A walk through changes to an antibody against a heavy metal transport protein

The binder covers a surface made of two helical stretches and the loops beside them, on a heavy metal transport/detoxification protein from the Microgenomates group. It is an antibody Fv with a heavy and a light chain. All structures and binding changes here come from a computational model, and none has been observed experimentally.

Target sequence, possibly one domain of the protein: MFDRLKKMFGKSEAPVGTTTWTAHISGMHCGSCAMNIDSALEELDGVIDAHTDYRSNTLTLRVKAEFSTNLENEKKVREIVAGLGYKMEKVER

Starting binder: VH: EVQLVESGGGLVQPGGSLRLSCAASGFTFDVNLIHWVRQAPGKGLEWVSAIFVSSGNTYYADSVKGRFTISRDNSKNTLYLQMNSLRAEDTAVYYCARQEVDEDVVSYREFVWGQGTLVTVSS VL: DIQMTQSPSSLSASVGDRVTITCQASQDVNYRVNWYQQKPGKAPKLLIYDTSNLDTGVPSRFSGSGSGTDFTFTISSLQPEDIATYYCQQYASIKWTFGQGTKVEIK

Folding the sequences together gives this model.
Amino acid sequence: MFDRLKKMFGKSEAPVGTTTWTAHISGMHCGSCAMNIDSALEELDGVIDAHTDYRSNTLTLRVKAEFSTNLENEKKVREIVAGLGYKMEKVER
Amino acid sequence: EVQLVESGGGLVQPGGSLRLSCAASGFTFDVNLIHWVRQAPGKGLEWVSAIFVSSGNTYYADSVKGRFTISRDNSKNTLYLQMNSLRAEDTAVYYCARQEVDEDVVSYREFVWGQGTLVTVSS
Amino acid sequence: DIQMTQSPSSLSASVGDRVTITCQASQDVNYRVNWYQQKPGKAPKLLIYDTSNLDTGVPSRFSGSGSGTDFTFTISSLQPEDIATYYCQQYASIKWTFGQGTKVEIK
């Protein structure tokens, strides 16, 4: 039985002017998949952190407010997820 | 037919700059992740940088961050690698390589390489 | 970063011999491993994508297998034109990483 849960820790309370996005990610089958998504998204300017839960197929993305108001930024996130071989469903903010 | 052609390599002094080009044809340019990979003489392959052509999102190896900039001009189907503050260890053949990114065809990937262009950094 | 440890660094074999090259990833890369052939002065040529799928026009004597962290590349019957350096590559992350290469020679 594999009991490898990876959780993101070390973030303090969210600064003023941040928002949280939630999305469903289809195609994930391993925890390493989730780590690769998190790493790739955390390199985007305006992303504070990313946490992908392999078991629930959920991406949680904490972003600066100005990131959230730029409509092109959802496209960037979706493209990165697709580049890793997965599909992001519509983002909920 | 998918083709990538690199150009712009040459001899440059340490601390100098050079811009490489990667001209692309035979595929829908905007649905790609395109990489620069280099190979020092007699050495293995080292990943340098990548760009998502549609969004312009970029990624860099730690060894080149702050010195190299990958970019694209979608009207010309061309990618660029601007290399600044060049060092002797940047001497290599530079390849561009294509990885198809298609949200609807996530199980199939095409990997196409150019022929390479030589960069020599020497006094 | 994901490291790819390739073995051996070089080998020498006779025509008709079976050749095996291995690659171990530092973390689970699922099936996202490619194998390339590179001849002197040429770009790397894709032979195998996604662990085991032959690229178009690649002879059937080439094969790949594995999953997760352990991958194997095989030439079932070495031919003179197979003299080259072979590389494994992961693409499970945006940042590609390659094995150090295996130089294959004929004896």
């Amino acid at each position: 039985m594999f009991d490898r849960l990876k959780k993101m820790f070390g973030k303090s309370e969210a600064p003023v002017g941040t928002t949280t996005w939630t999305a469903h990610i289809s195609g994930m089958h391993c925890g390493s998949c989730a780590m690769n998504i998190d790493s790739a998204l955390e390199e985007l300017d305006g992303v504070i952190d990313a946490h992908t839960d392999y078991r629930s197929n959920t991406l949680t993305l904490r972003v600066k407010a100005e990131f959230s108001t730029n409509l092109e930024n959802e496209k960037k996130v979706r493209e990165i997820v697709a580049g890793l071989g997965y599909k992001m469903e519509k983002v909920e903010r | 037919e998918v083709q990538l052609v690199e150009s712009g390599g040459g001899l440059v002094q340490p601390g100098g700059s050079l811009r490489l080009s990667c001209a692309a044809s035979g595929f829908t340019f905007d649905v790609n992740l395109i990489h620069w990979v280099r190979q020092a003489p007699g050495k293995g392959l080292e990943w340098v940088s990548a760009i998502f052509v549609s969004s312009g999102n970029t990624y860099y190896a730690d060894s080149v961050k702050g010195r190299f900039t990958i970019s694209r001009d979608n009207s010309k189907n061309t990618l660029y690698l601007q290399m600044n503050s060049l060092r002797a260890e940047d001497t290599a053949v530079y390849y561009c390589a294509r990885q198809e990114v298609d949200e609807d065809v996530v199980s199939y990937r095409e990997f196409v390489w150019g022929q390479g262009t030589l960069v020599t950094v020497s006094s | 970063d994901i490291q790819m440890t390739q073995s051996p660094s070089s080998l020498s074999a006779s025509v008709g011999d079976r050749v095996t090259i291995t690659c171990q990833a530092s973390q689970d890369v699922n099936y996202r491993v490619n194998w390339y052939q590179q001849k002197p002065g040429k770009a790397p040529k894709l032979l195998i994508y996604d662990t085991s799928n032959l690229d178009t026009g690649v002879p059937s004597r080439f094969s790949g297998s594995g999953s997760g962290t352990d991958f194997t590349f095989t030439i079932s019957s070495l031919q003179p034109e197979d003299i080259a350096t072979y590389y494994c590559q992961q693409y499970a992350s945006i940042k590609w990483t390659f094995g150090q290469g295996t130089k294959v020679e004929i004896k």

Residues are numbered sequentially along each chain, not by an antibody scheme. Each candidate alters the running best, initially the starting binder, and its changes are carried forward only if it takes over that place.

1. The first candidate makes two changes in CDR-H3, heavy E103->R and R109->G. E103 rests against target R78 and A82, and R109 hydrogen-bonds to the backbone of target A82. With these changes, the binder may well bind less avidly, according to the model. It finds no reliable placement, so there are no new contacts to read. A positive charge beside target R78 could be repelled, and glycine cannot supply the side-chain hydrogen bond.

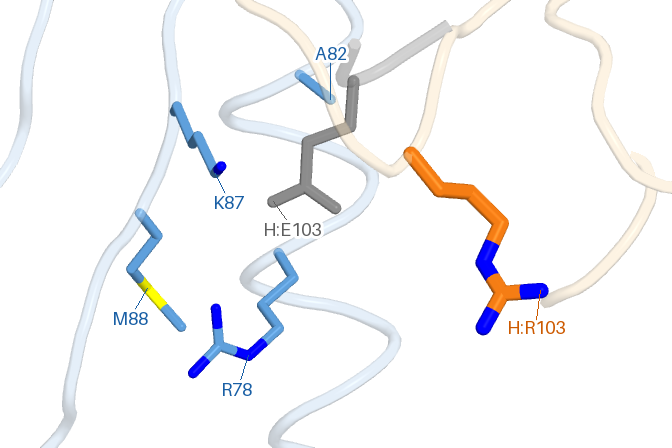
Heavy E103->R beside target R78, A82, K87 and M88, with the old side chain gray, the new one orange and target residues blue. Each close-up shows one of several predicted models, with close polar atoms joined by dashes; the text counts only contacts that most of the models share.

2. Next come heavy F52->L and R109->Q. The F52 ring, in CDR-H2, lies across target E79, I80 and G83, while R109 bonds to the target A82 backbone. In comparison to the running best, this binder shows a large predicted loss of affinity. Its position on the target is uncertain. Glycine leaves a flat spot on a helix, which a ring may cover better than leucine does.

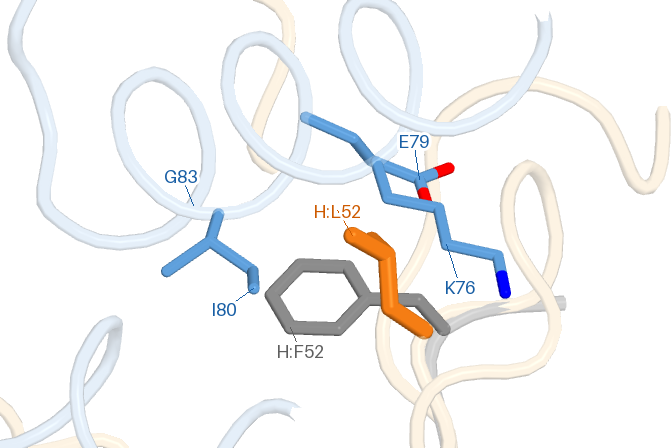
Heavy F52->L near target K76, E79, I80 and G83, with the variant laid onto the earlier pose.

3. Heavy F52->P replaces the same ring, and heavy S54->N replaces a serine that hydrogen-bonds to target K75. Seemingly, this variant's computed affinity is far lower than that of the running best. No dependable complex emerges. Proline offers little covering surface and constrains the backbone, so it may also disturb the neighbouring polar contacts.

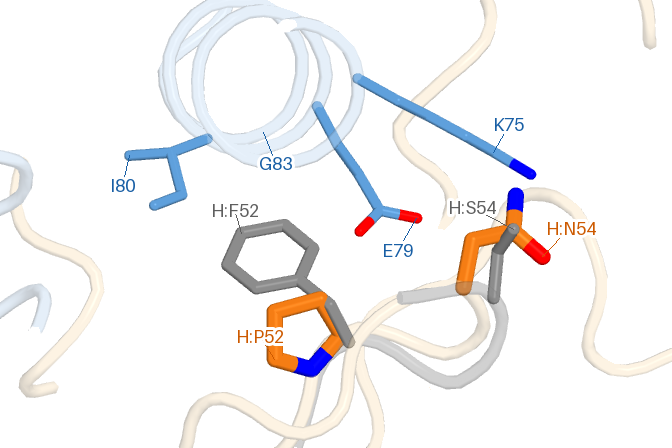
Heavy F52->P and S54->N near target K75, E79, I80 and G83, with the variant laid onto the earlier pose.

4. This candidate pairs heavy V101->L with light S93->Q. V101 sits against target A82 and G83, and S93 only grazes target N36 and L84. Modelling suggests that the binder loses affinity. The arrangement is unresolved, but both side chains grow, and leucine may be too long for valine's place against the helix.

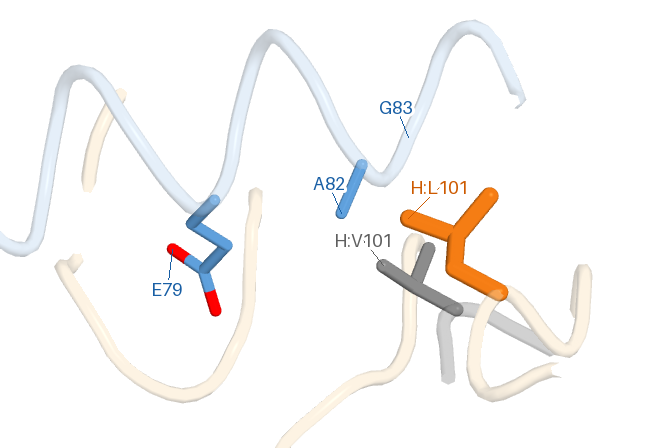
Heavy V101->L near target E79, A82 and G83, with the variant laid onto the earlier pose.

5. The changes are heavy Y59->F and light N30->D. Y59 leans on target A40 and E43 and hydrogen-bonds to the A40 backbone, whereas N30 has no consistent partner. With this pair, the binder is expected to bind more avidly. F59 gives up the hydrogen bond, keeps both neighbours and adds target I80, while D30 brushes target H29 and C33. Shedding the hydroxyl may let the ring settle against nonpolar surface, though either change could be responsible. This becomes the running best.

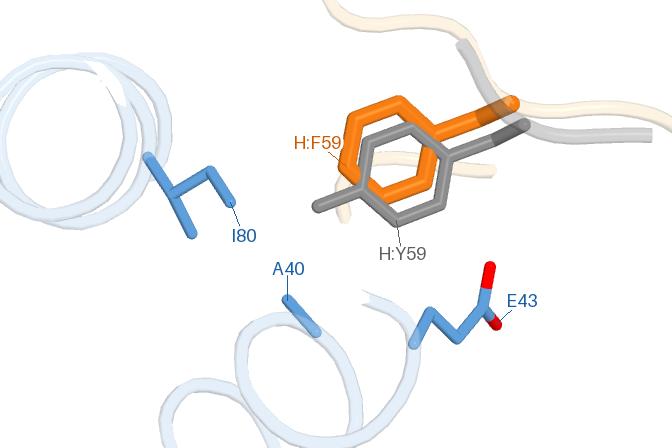
Heavy Y59->F with target A40, E43 and I80.

6. Heavy N57->W alters a residue lying against target K76, and heavy V106->R one that currently has no lasting contact. Relative to the running best, the binder shows a steep drop in modelled affinity and cannot be placed with confidence. Tryptophan may crowd the target helices, and arginine adds positive charge to a loop near target R78 and K87.

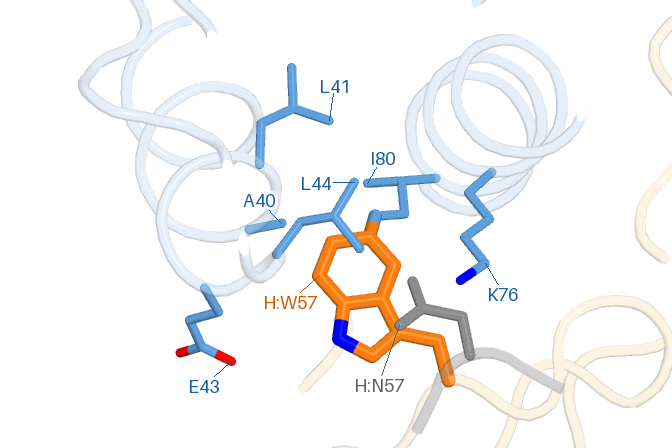
Heavy N57->W with target A40, L41, E43, L44, K76 and I80.

7. Here heavy F52->I accompanies heavy S55->T. F52 covers target E79, I80 and G83, and S55 hydrogen-bonds to target E79 through both backbone and side chain. The variant's predicted affinity appears lower. The binder sits differently: I52 meets target I80, G83 and L84, and T55 touches E79 without either hydrogen bond. Losing the ring may let the loop slide out of register.

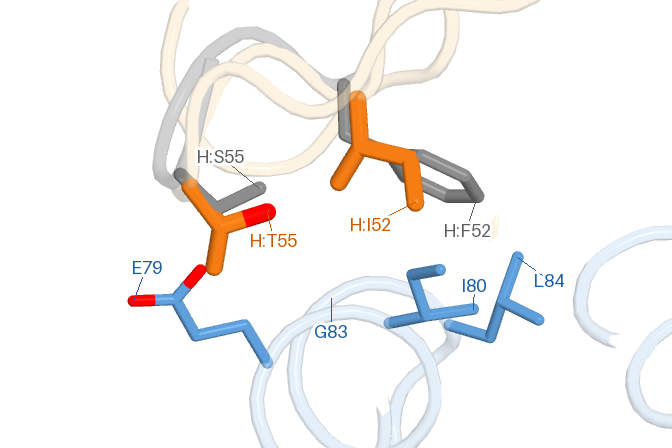
Heavy F52->I and S55->T with target E79, I80, G83 and L84, with the old binder laid onto the new pose.

8. This candidate carries heavy E103->L and light R32->K. E103 now only skims target R78, A82, K87 and M88. R32 hydrogen-bonds to the target L84 and G85 backbone and to Y86, which it also lies against. Modelling suggests that affinity stays about the same. L103 rests on target R78, and K32 touches L84 and G85 without the hydrogen bonds. Heavy F52 loses target G83, heavy F59 loses E43, and heavy D104 loses its salt bridge to K87. The contacts do not explain why these losses cost so little, and the running best stays.

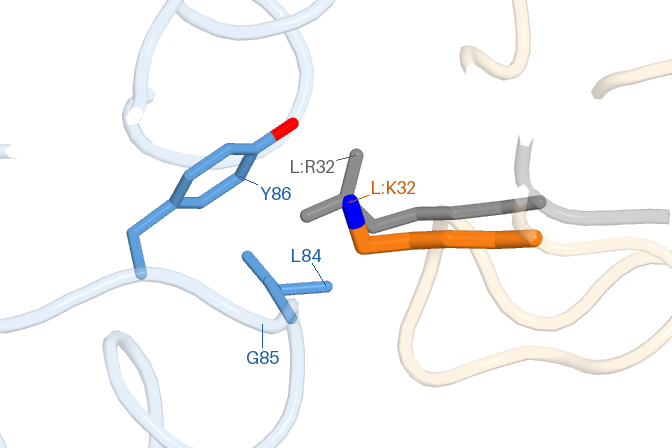
Light R32->K with target L84, G85 and Y86.

9. Heavy F59->W enlarges the ring against target A40, E43 and I80, and light D30->N restores the original residue near target H29 and C33. With these changes, the model has the binder binding far less avidly, with no trustworthy pose. The indole may be too large for this site, and removing the aspartate's charge may add to the cost.

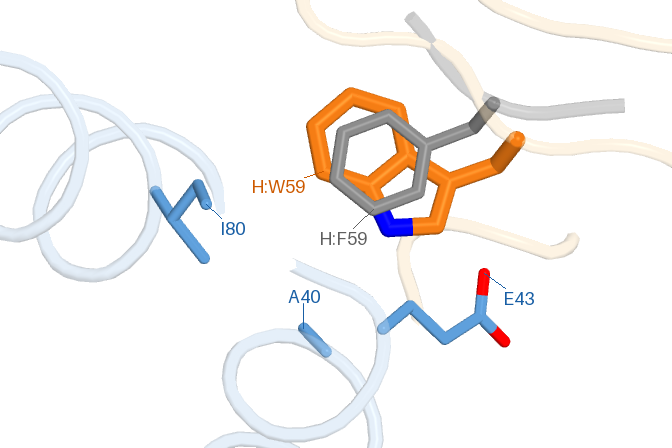
Heavy F59->W with target A40, E43 and I80.

10. Heavy F52->Y and F59->L alter both rings that meet target I80, the first also touching E79 and G83 and the second A40 and E43. Against the running best, the binder shows a large computed loss of affinity. No clear binding mode appears. Tyrosine's hydroxyl may lack room or a partner, and leucine may underfill the other site.

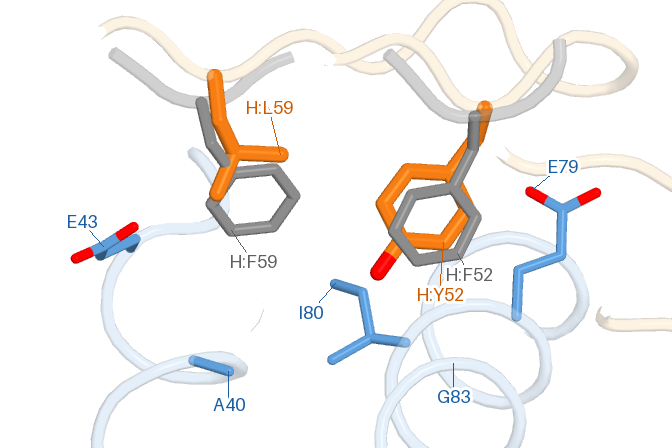
Heavy F52->Y and F59->L with target A40, E43, E79, I80 and G83.

11. Two changes fall in CDR-L1, light D30->R and R32->L. D30 lightly contacts target H29 and C33, and R32 hydrogen-bonds to target L84, G85 and Y86. The predicted affinity seems much lower, and the complex is poorly defined. Leucine cannot donate side-chain hydrogen bonds, and the charge reversal may be unwelcome beside the target histidine.

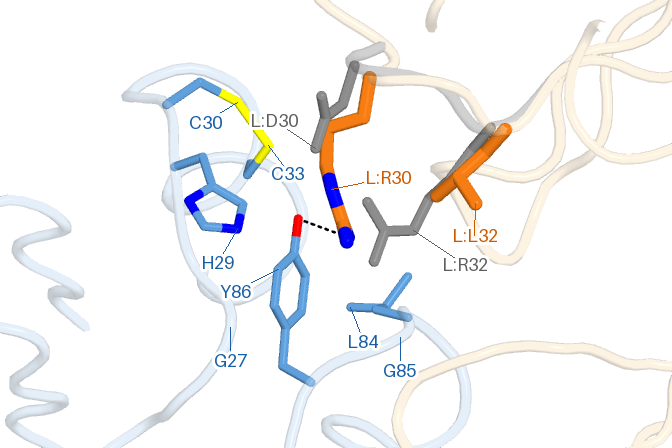
Light D30->R and R32->L with target G27, H29, C30, C33, L84, G85 and Y86.

12. Heavy N57->T replaces the residue against target K76, and light R32->K again replaces the arginine bonded to target L84, G85 and Y86. Modelling suggests that the binder gains affinity. T57 makes faint contact with target L44, K76, E79 and I80, and this time K32 hydrogen-bonds to the L84 backbone and Y86. Since lysine also appears in the neutral candidate 8, the compact threonine may be the helpful change, but neither is tested alone. Both enter the running best.

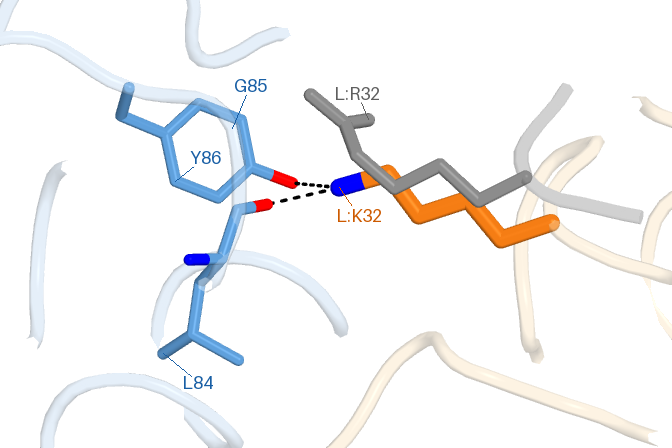
Light R32->K with target L84, G85 and Y86.

13. Heavy S55->T returns, now with heavy S107->G. S55 makes two hydrogen bonds to target E79, and S107 has no stable contact. With this pair, the binder may well bind more avidly in the model. T55 keeps the side-chain bond to E79 and presses against target K75, K76 and E79, while G107 forms a backbone-to-backbone hydrogen bond with target G85. The methyl group plausibly adds packing, and glycine may let CDR-H3 bend closer. Candidate 7 has threonine too, but lacks the F52 ring and sits differently. This is the new running best.

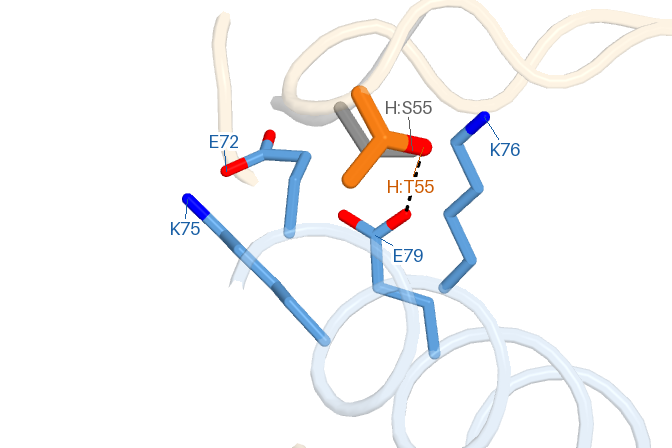
Heavy S55->T with target E72, K75, K76 and E79.

14. The next changes are heavy D104->Y and light A92->L. D104 now just reaches target K87, and the A92 backbone hydrogen-bonds to target N36. In comparison to the running best, the binder shows a predicted loss of affinity. Y104 remains marginal, and L92 lies against target S32 and N36, but the bonds to N36 from both light 92 and light Q27 disappear. Leucine's bulk probably disrupts this polar arrangement.

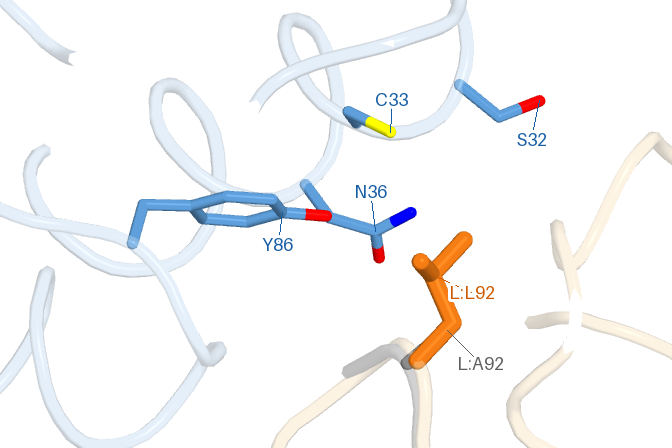
Light A92->L with target S32, C33, N36 and Y86.

15. Heavy F59->I comes with light D28->P. F59 contacts target A40, E43 and I80, while D28 rests on target C30 and bonds through its backbone to target S32. Seemingly, the computed affinity is far lower. I59 retains only a glancing contact with E43. P28 keeps the backbone bond and lies against S32 instead of C30, and light I94 gains target G83. The vacated ring site is the likelier cause.

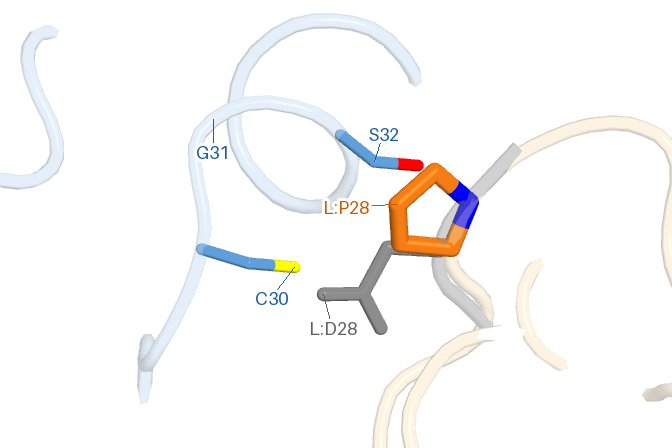
Light D28->P with target C30, G31 and S32.

16. Heavy T57->S trims a residue loosely touching target L44, K76 and I80, and heavy F59->Y returns the hydroxyl to the ring against target A40, E43 and I80. Modelling indicates that the binder loses affinity. S57 keeps the same faint contacts, while Y59 regains its bond to the A40 backbone and loses I80. This mirrors candidate 5 and suggests that reaching I80 is worth more than that hydrogen bond, although the serine may contribute.

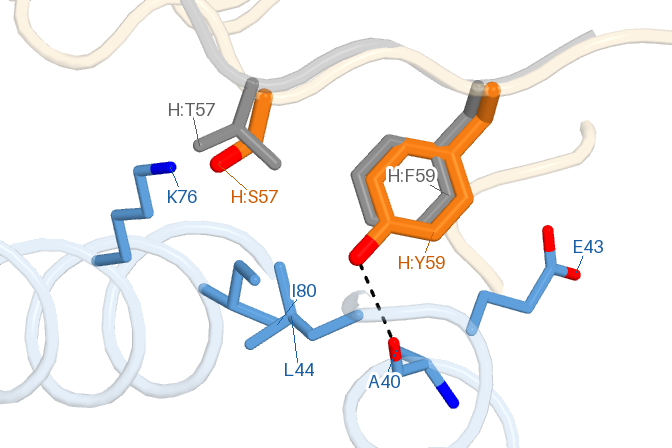
Heavy F59->Y and T57->S with target A40, E43, L44, K76 and I80.

17. This candidate combines heavy T55->V and R109->G. T55 lies against target K75, K76 and E79 and hydrogen-bonds to E79, while R109 now only grazes target A82 and G85. With these changes, the binder is expected to bind much as before. V55 touches target E72, K75 and K76, and G109 has no regular contact. Target K75 trades its hydrogen bond with heavy S54 for a salt bridge with heavy E103, which may offset the lost bonds. The running best is unchanged.

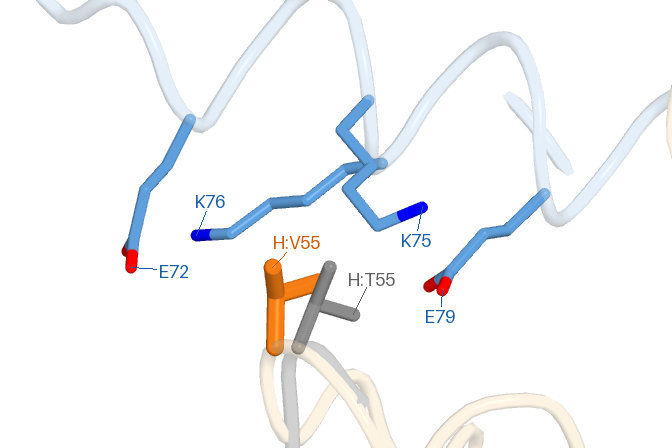
Heavy T55->V with target E72, K75, K76 and E79.

18. Heavy T55->D replaces the threonine bonded to target E79, and heavy V101->T the valine against target A82 and G83. Compared with the running best, the binder shows a large loss of predicted affinity and no settled pose. Aspartate would likely repel E79, and threonine brings a hydroxyl to a nonpolar contact.

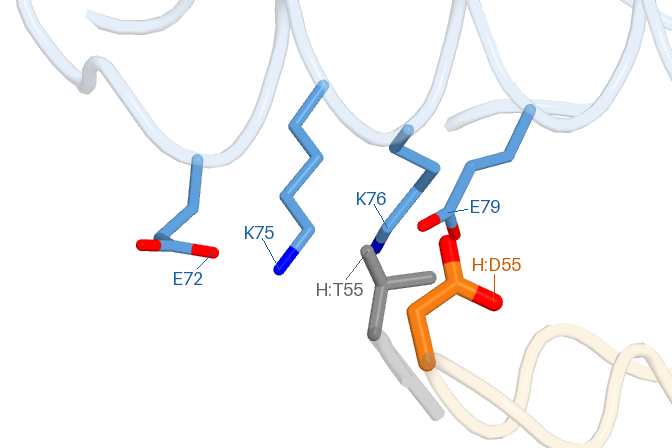
Heavy T55->D with target E72, K75, K76 and E79.

The best design overall is candidate 13, predicted to bind far better than the start and with a confidently modelled interface. It carries heavy S55->T, N57->T, Y59->F and S107->G, and light N30->D and R32->K.

Final binder: VH: EVQLVESGGGLVQPGGSLRLSCAASGFTFDVNLIHWVRQAPGKGLEWVSAIFVSTGTTFYADSVKGRFTISRDNSKNTLYLQMNSLRAEDTAVYYCARQEVDEDVVGYREFVWGQGTLVTVSS VL: DIQMTQSPSSLSASVGDRVTITCQASQDVDYKVNWYQQKPGKAPKLLIYDTSNLDTGVPSRFSGSGSGTDFTFTISSLQPEDIATYYCQQYASIKWTFGQGTKVEIK

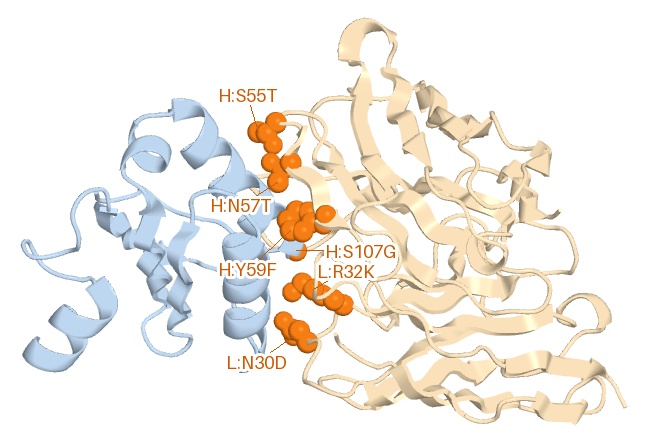
The whole final complex, with the target pale blue, the binder pale orange and side chains that differ from the start as orange spheres.

What this target wants has to be inferred from paired changes. The predictions favor phenylalanine at heavy 52 and 59, together covering target A40, E43, E79, I80 and G83, with compact nonpolar support from heavy V101 at target A82 and G83 and light I94 at target L84. They favor small, uncharged, branched side chains at heavy 55 and 57, and glycine at heavy 107 beside target G85.

Around this core, the favored design places polar partners: heavy S54 for target K75, heavy Q99 for the G83 backbone, light K32 for the L84 backbone and Y86, light D30 for H29, and light K95 for E43. Light D28 bonds to target S32, and light Q27 and the small A92 to target N36. Heavy R109 appears dispensable in this design.

The predictions argue against replacing either phenylalanine, adding bulk at heavy 57, heavy 101 or light 92, and removing the hydrogen-bond donor at light 32. They also disfavor an acid at heavy 55 and arginine at heavy 103, heavy 106 or light 30.